Designing a nanobody against a NifU-like domain protein

The target is a NifU-like domain protein from Pseudonocardiaceae, and the sequence shown may be just one domain of it.

Target sequence: MTIDHTALEGLRAGLEADDYSMEVTEAGDRLEIRISAGPDACADCLVPKDMMRSVLHSALGVPEEQIDINYPDETLEPGGR

The binder is a 120-residue nanobody with three binding loops, CDR1 to CDR3. Numbering runs sequentially along each chain.

Starting design: EVQLAESGGGLVEPGGSLRLSCAASGRIFSISVMGWGRQAPGKQRELVATIDSGGSTYYVDSVKGRFTISRDNAKNTVYLQMNSLKPEDTAVYYCNAKAWDYDGDFLNSWGQGTQVTVSS

In silico complex, binder last:
Amino acid sequence: MTIDHTALEGLRAGLEADDYSMEVTEAGDRLEIRISAGPDACADCLVPKDMMRSVLHSALGVPEEQIDINYPDETLEPGGR
Amino acid sequence: EVQLAESGGGLVEPGGSLRLSCAASGRIFSISVMGWGRQAPGKQRELVATIDSGGSTYYVDSVKGRFTISRDNAKNTVYLQMNSLKPEDTAVYYCNAKAWDYDGDFLNSWGQGTQVTVSS
């Protein structure tokens, strides 16, 4: 797939402002997003995954159902967050 | 750039209510998510409530049933109705917006904060 790298870097910069880093991997028609928390990151400042998928879709045009997200703490989140 | 202006904070007794407002302004093309975080003294900021452009909401468990987030997309404004306030709700409340400007840049912006103090 072709993604807008300028939009991607904007997203990365916005996350880095809250001390999160983002790794992006294209796997066929899927987009894999891994978000890691730095030592100063707000522990509970990440929006639910469904909202993050909406942001990524708006930025990159990738359908939300083709976006996989890994948050730093995958436990205890409500379903679909 | 995006500017966020919070208002509505103050001092209130336990059990009381406050309504926070936050207006986003600037060269905004669209706002995907708006929300509120809070930071109590000596603690990290935590997300309190969010609302996306379609009206879907999220609340942290400690405020669920007491706080209601709403959004006026025509005014780029988000509201937080805080009922049944407790001393543990005391914090600086920050507005957050995840938005796109007219240049296609993604903006993850926080406001200056408004103080909420719940004390007898």

The target's site includes helical stretches at A7 to D18 and D50 to A59, along with loop residues D44 to P48 and E64. All structures and binding changes described here are computed predictions, not laboratory measurements. Each variant is made from the best design so far and compared with it, and every edit is in the binder.

Q: What does K98→L in CDR3 do?

A: It is expected to help binding. K98 only grazes target V47 and V55, whereas leucine settles against V47. Removing a charge from beside these nonpolar side chains probably outweighs the contacts lost with target G10 and G14. This variant becomes the best design so far.

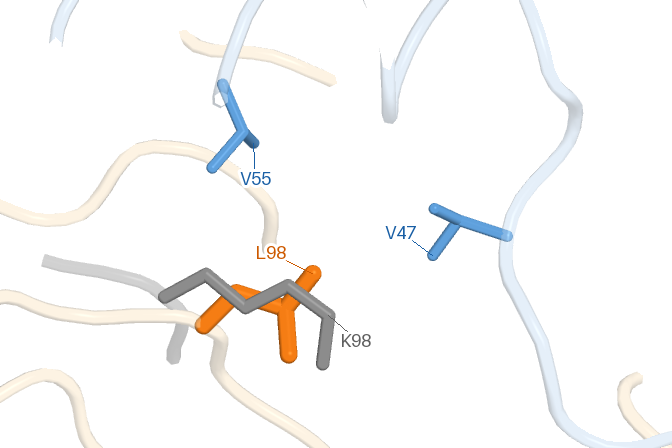
K98→L near target V47 and V55, with the old side chain gray, the new one orange and target residues blue. In every panel, a dashed line is a polar contact in that particular model; the discussion ignores those that don't recur across predictions.

Q: How does Y58→F in CDR2 fare together with N108→Q in CDR3?

A: The pair is predicted to be neutral and is not kept. Phenylalanine still rests on target P48 but loses the tyrosine's contact and hydrogen bond with target R81. Glutamine preserves the hydrogen bond to target D18. The link to R81 therefore seems dispensable.

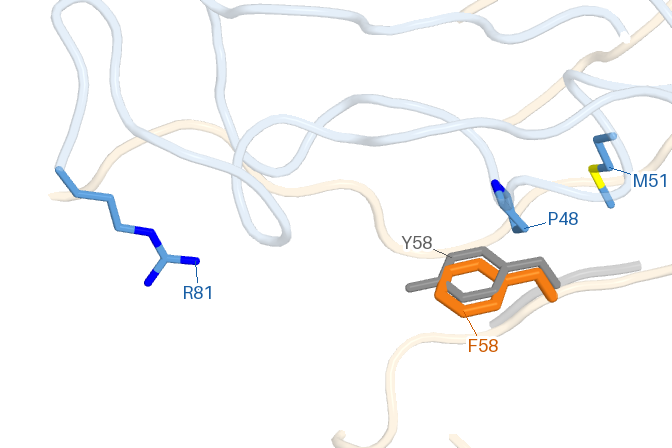
Y58→F with target P48, M51 and R81.

Q: What happens with Y58→D in CDR2?

A: It is predicted to diminish binding sharply and is discarded. Y58 lies against target P48 and R81, but the aspartate variant has no reliable placement on the target. In this design, a short, charged side chain may leave P48 too poorly covered.

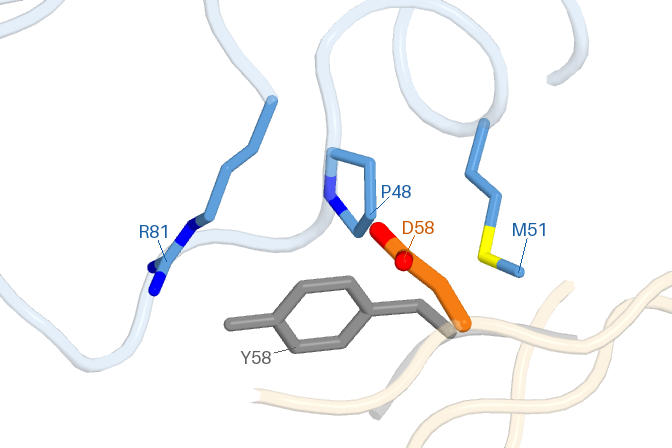
Y58→D overlaid on the earlier design's pose, with target P48, M51 and R81.

Q: What is the effect of T57→K in CDR2?

A: Predicted binding is essentially unchanged, so T57 stays. Threonine and lysine both merely brush target M51, and the added charge finds no partner.

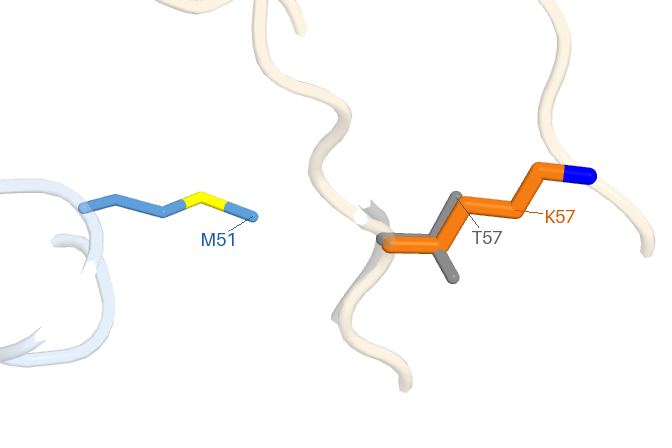
T57→K beside target M51.

Q: What follows from D52→W in CDR2 with F106→L in CDR3?

A: Together they are expected to hurt binding badly, and both are dropped. Beforehand, D52 skims target M51 and F106 rests on target L11 and V55. The variant yields no dependable pose. Tryptophan might crowd the interface or leucine might underfill it, and this pair cannot separate the two.

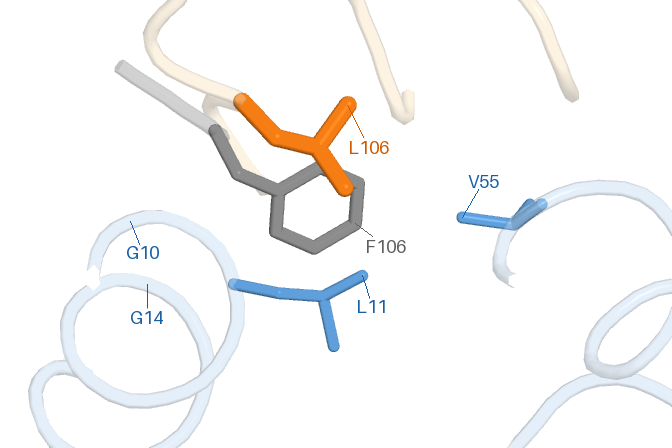
F106→L overlaid on the earlier design's pose, with target G10, L11, G14 and V55.

Q: How does the binder respond to F29→A in CDR1 and T50→F in CDR2?

A: The combination is predicted to boost binding greatly and becomes the best design so far. Position 29 makes no lasting target contact before or after. T50 meets only target M51, while the phenylalanine ring spans V47, P48 and M51. Covering this nonpolar patch is a likely source of the gain, though neither edit is tried alone.

Neighboring contacts change too. Binder L47 gains target P48 but loses C45 and its backbone hydrogen bond with D44. Binder D52 now hydrogen-bonds to target S54, and binder N108 gives up its bond to target D18.

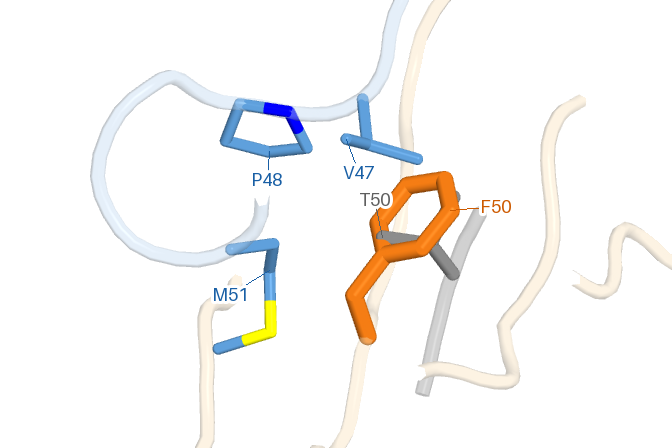
T50→F with target V47, P48 and M51.

Q: What comes of S56→E in CDR2 with F106→L in CDR3?

A: The predicted effect is neutral, and neither edit is retained. S56 hardly reaches target M51, and glutamate brings a like charge near target E64. Leucine keeps F106's contact with target L11, loses G14 and V55, and forms a backbone hydrogen bond with G10. Its tolerance here points to D52→W as the trouble in the earlier pair, although the surrounding design has since changed.

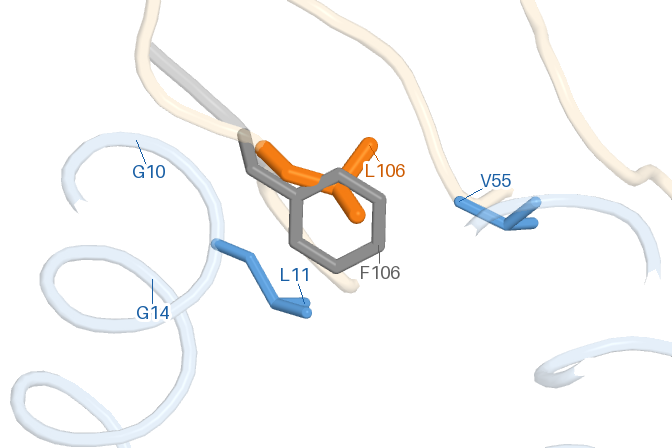
F106→L with target G10, L11, G14 and V55.

Q: What about D52→S and S56→D, both in CDR2?

A: These edits are predicted to be deleterious and are set aside. D52 sits against target S54 and hydrogen-bonds to it, despite the nearby negative charge of E64. Serine loses that bond and only grazes M51 and S54, while D56 places a new negative charge near E64. Either change could contribute.

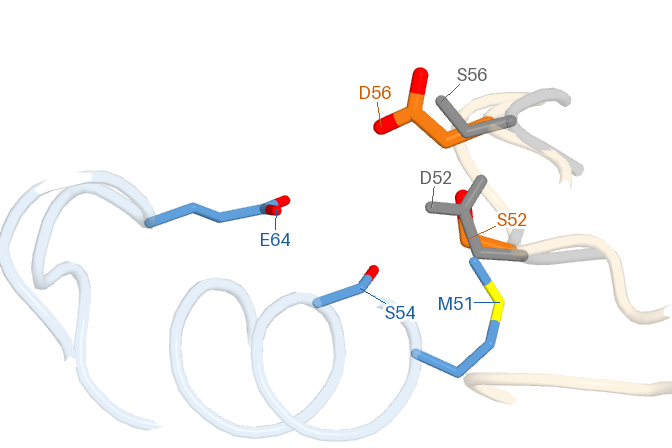
D52→S and S56→D with target M51, S54 and E64.

Q: How do S32→T in CDR1 and T57→Y in CDR2 fare?

A: They are expected neither to help nor to hurt, so the best design so far stands. Threonine meets target S54 and V55, where serine only skims V55, and binder L98 also reaches V55. Tyrosine at 57 remains marginal to target M51. Added contact does not always raise predicted binding.

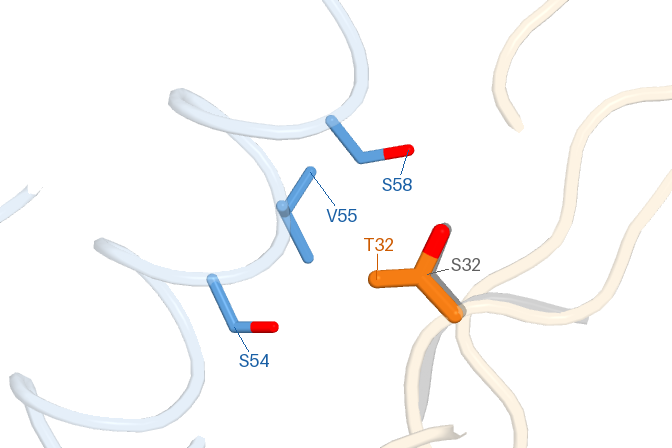
S32→T with target S54, V55 and S58.

Q: What is the result of D52→G in CDR2 with L98→F in CDR3?

A: Predicted binding is greatly diminished, and the variant is dropped. No trustworthy pose emerges. Glycine lacks the side chain that bonds to target S54, and phenylalanine may be too bulky where leucine fits against target V47, but their shares of the loss are unknown.

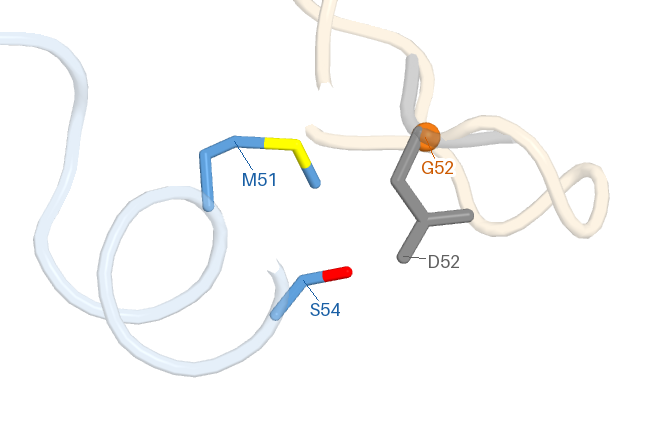
D52→G overlaid on the earlier design's pose, with target M51 and S54.

Q: What happens when S32→D in CDR1 accompanies Y58→D in CDR2?

A: The pair is predicted to be beneficial and becomes the best design so far. D32 rests against target V55, which serine scarcely reaches. D58 keeps the tyrosine's contact with target P48 and adds one with target D50, despite their like charges. These contacts do not readily explain the gain.

Y58→D alone was strongly deleterious in the earlier prediction. Binder F50 now covers P48, which may make the tyrosine ring unnecessary, but S32→D could also account for the difference.

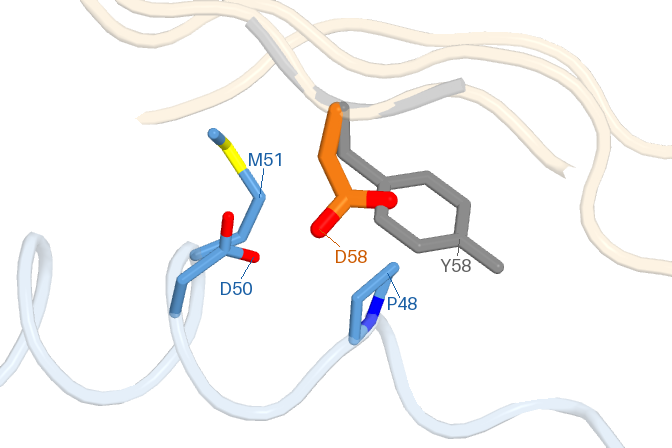
Y58→D with target P48, D50 and M51.

Q: What does D105→N in CDR3 do?

A: It is predicted to make no real difference and is not carried forward. Neither side chain has a stable target contact. A salt bridge appears between binder D58 and target R81, without any expected benefit.

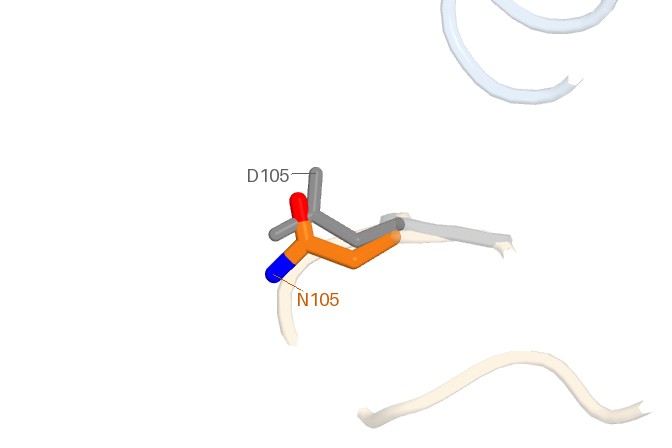
D105→N, with no target residue close enough to be drawn.

Q: How does D52→F in CDR2 combine with N108→Y in CDR3?

A: A large drop in binding is predicted, so both are left behind. Phenylalanine lies against target M51 and S54 but cannot make the aspartate's hydrogen bond. N108 barely reaches target D18 and C45, whereas tyrosine meets L46 and hydrogen-bonds to the backbone of C45 and V47. Meanwhile, binder D58 loses target D50 and binder W100 loses target G10. The new contacts apparently fail to make up for these losses.

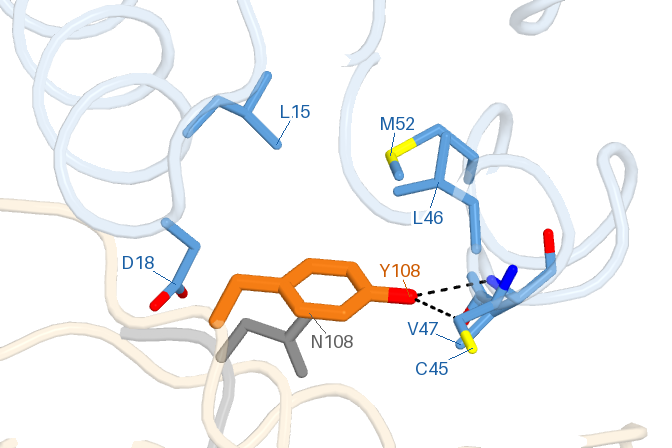
N108→Y with target L15, D18, C45, L46, V47 and M52.

Q: What is the effect of F50→T with D52→S, both in CDR2?

A: They are expected to hurt binding and are not kept. Threonine retains target P48 and M51 but loses V47, and serine again forfeits the hydrogen bond to target S54. Binder L47 trades P48 for its old contacts with target D44 and C45. The result fits useful roles for both F50 and D52 without isolating either.

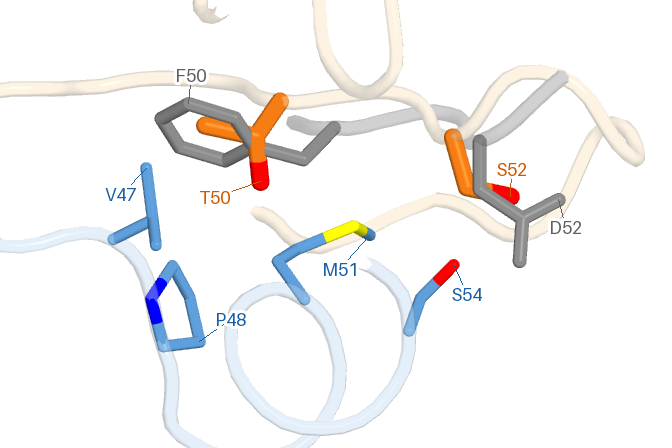
F50→T and D52→S with target V47, P48, M51 and S54.

Q: What about D52→Y with D58→T, both in CDR2?

A: The variant is predicted to be strongly deleterious and is discarded. It cannot be placed on the target with confidence. The edits replace both the aspartate bonded to target S54 and the one against target P48 and D50. The outcome matches the other replacements of D52, though D58→T may share responsibility.

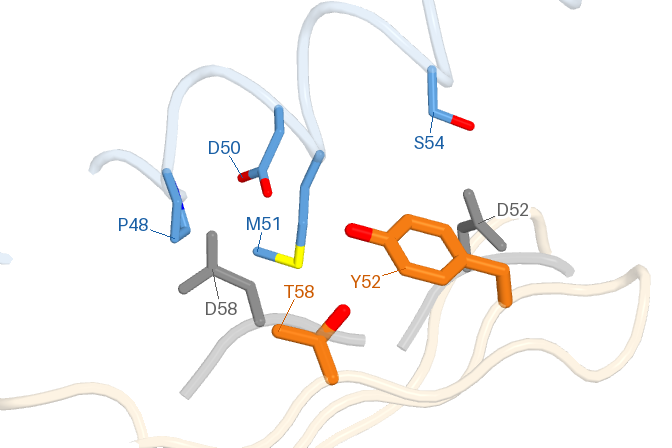
D52→Y and D58→T overlaid on the earlier design's pose, with target P48, D50, M51 and S54.

Q: How does V33→W in CDR1 fare?

A: It is predicted to diminish binding severely, so V33 stays. Valine rests on target M51. Tryptophan keeps that contact and adds a hydrogen bond to target S54, but the binder shifts: its L47 loses target V47, and its F50 loses both V47 and P48. The large ring probably pushes the binder off this patch, and new contacts by binder L98 and F106 do not compensate.

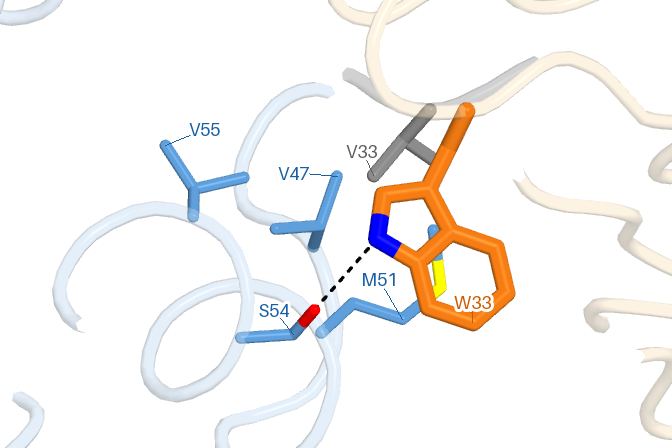
V33→W with target V47, M51, S54 and V55.

The best design overall carries F29→A, S32→D, T50→F, Y58→D and K98→L. It has a confidently modelled interface and is predicted to bind far better than the starting design.

Final design: EVQLAESGGGLVEPGGSLRLSCAASGRIASIDVMGWGRQAPGKQRELVAFIDSGGSTDYVDSVKGRFTISRDNAKNTVYLQMNSLKPEDTAVYYCNALAWDYDGDFLNSWGQGTQVTVSS

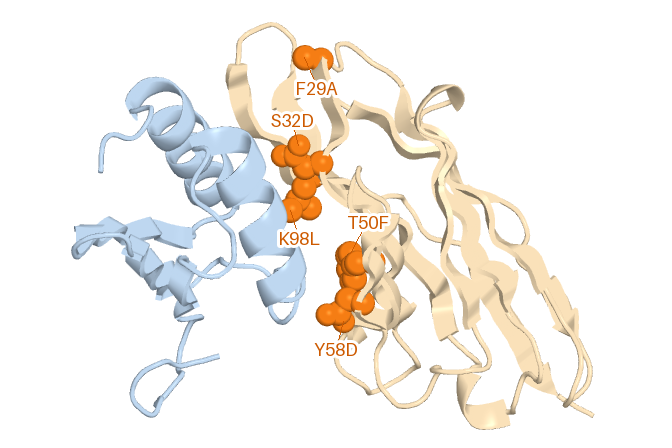
The whole final complex, with the target pale blue, the binder pale orange and side chains that differ from the start shown as orange spheres.

For this target, the predictions favor close nonpolar coverage of V47, P48, M51 and V55. On the binder, that means an aromatic ring at 50, leucines at 47 and 98, and a compact valine at 33. Binder W100 and F106 cover the helix around target L11, with leucine tolerated at 106 in one variant, while framework R45 and W110 meet target C45.

Among polar positions, the predictions favor keeping binder D52 and its hydrogen bond to target S54. Every variant that replaces it fares worse, although each also carries a second edit. Aspartates at binder 32 and 58 are favored as a pair with F50 present, and edits at 57 and 105 bring no predicted gain. The changes to avoid are a return to lysine at 98, great bulk at 33, losing D52, and removing the ring at 58 while little else covers target P48.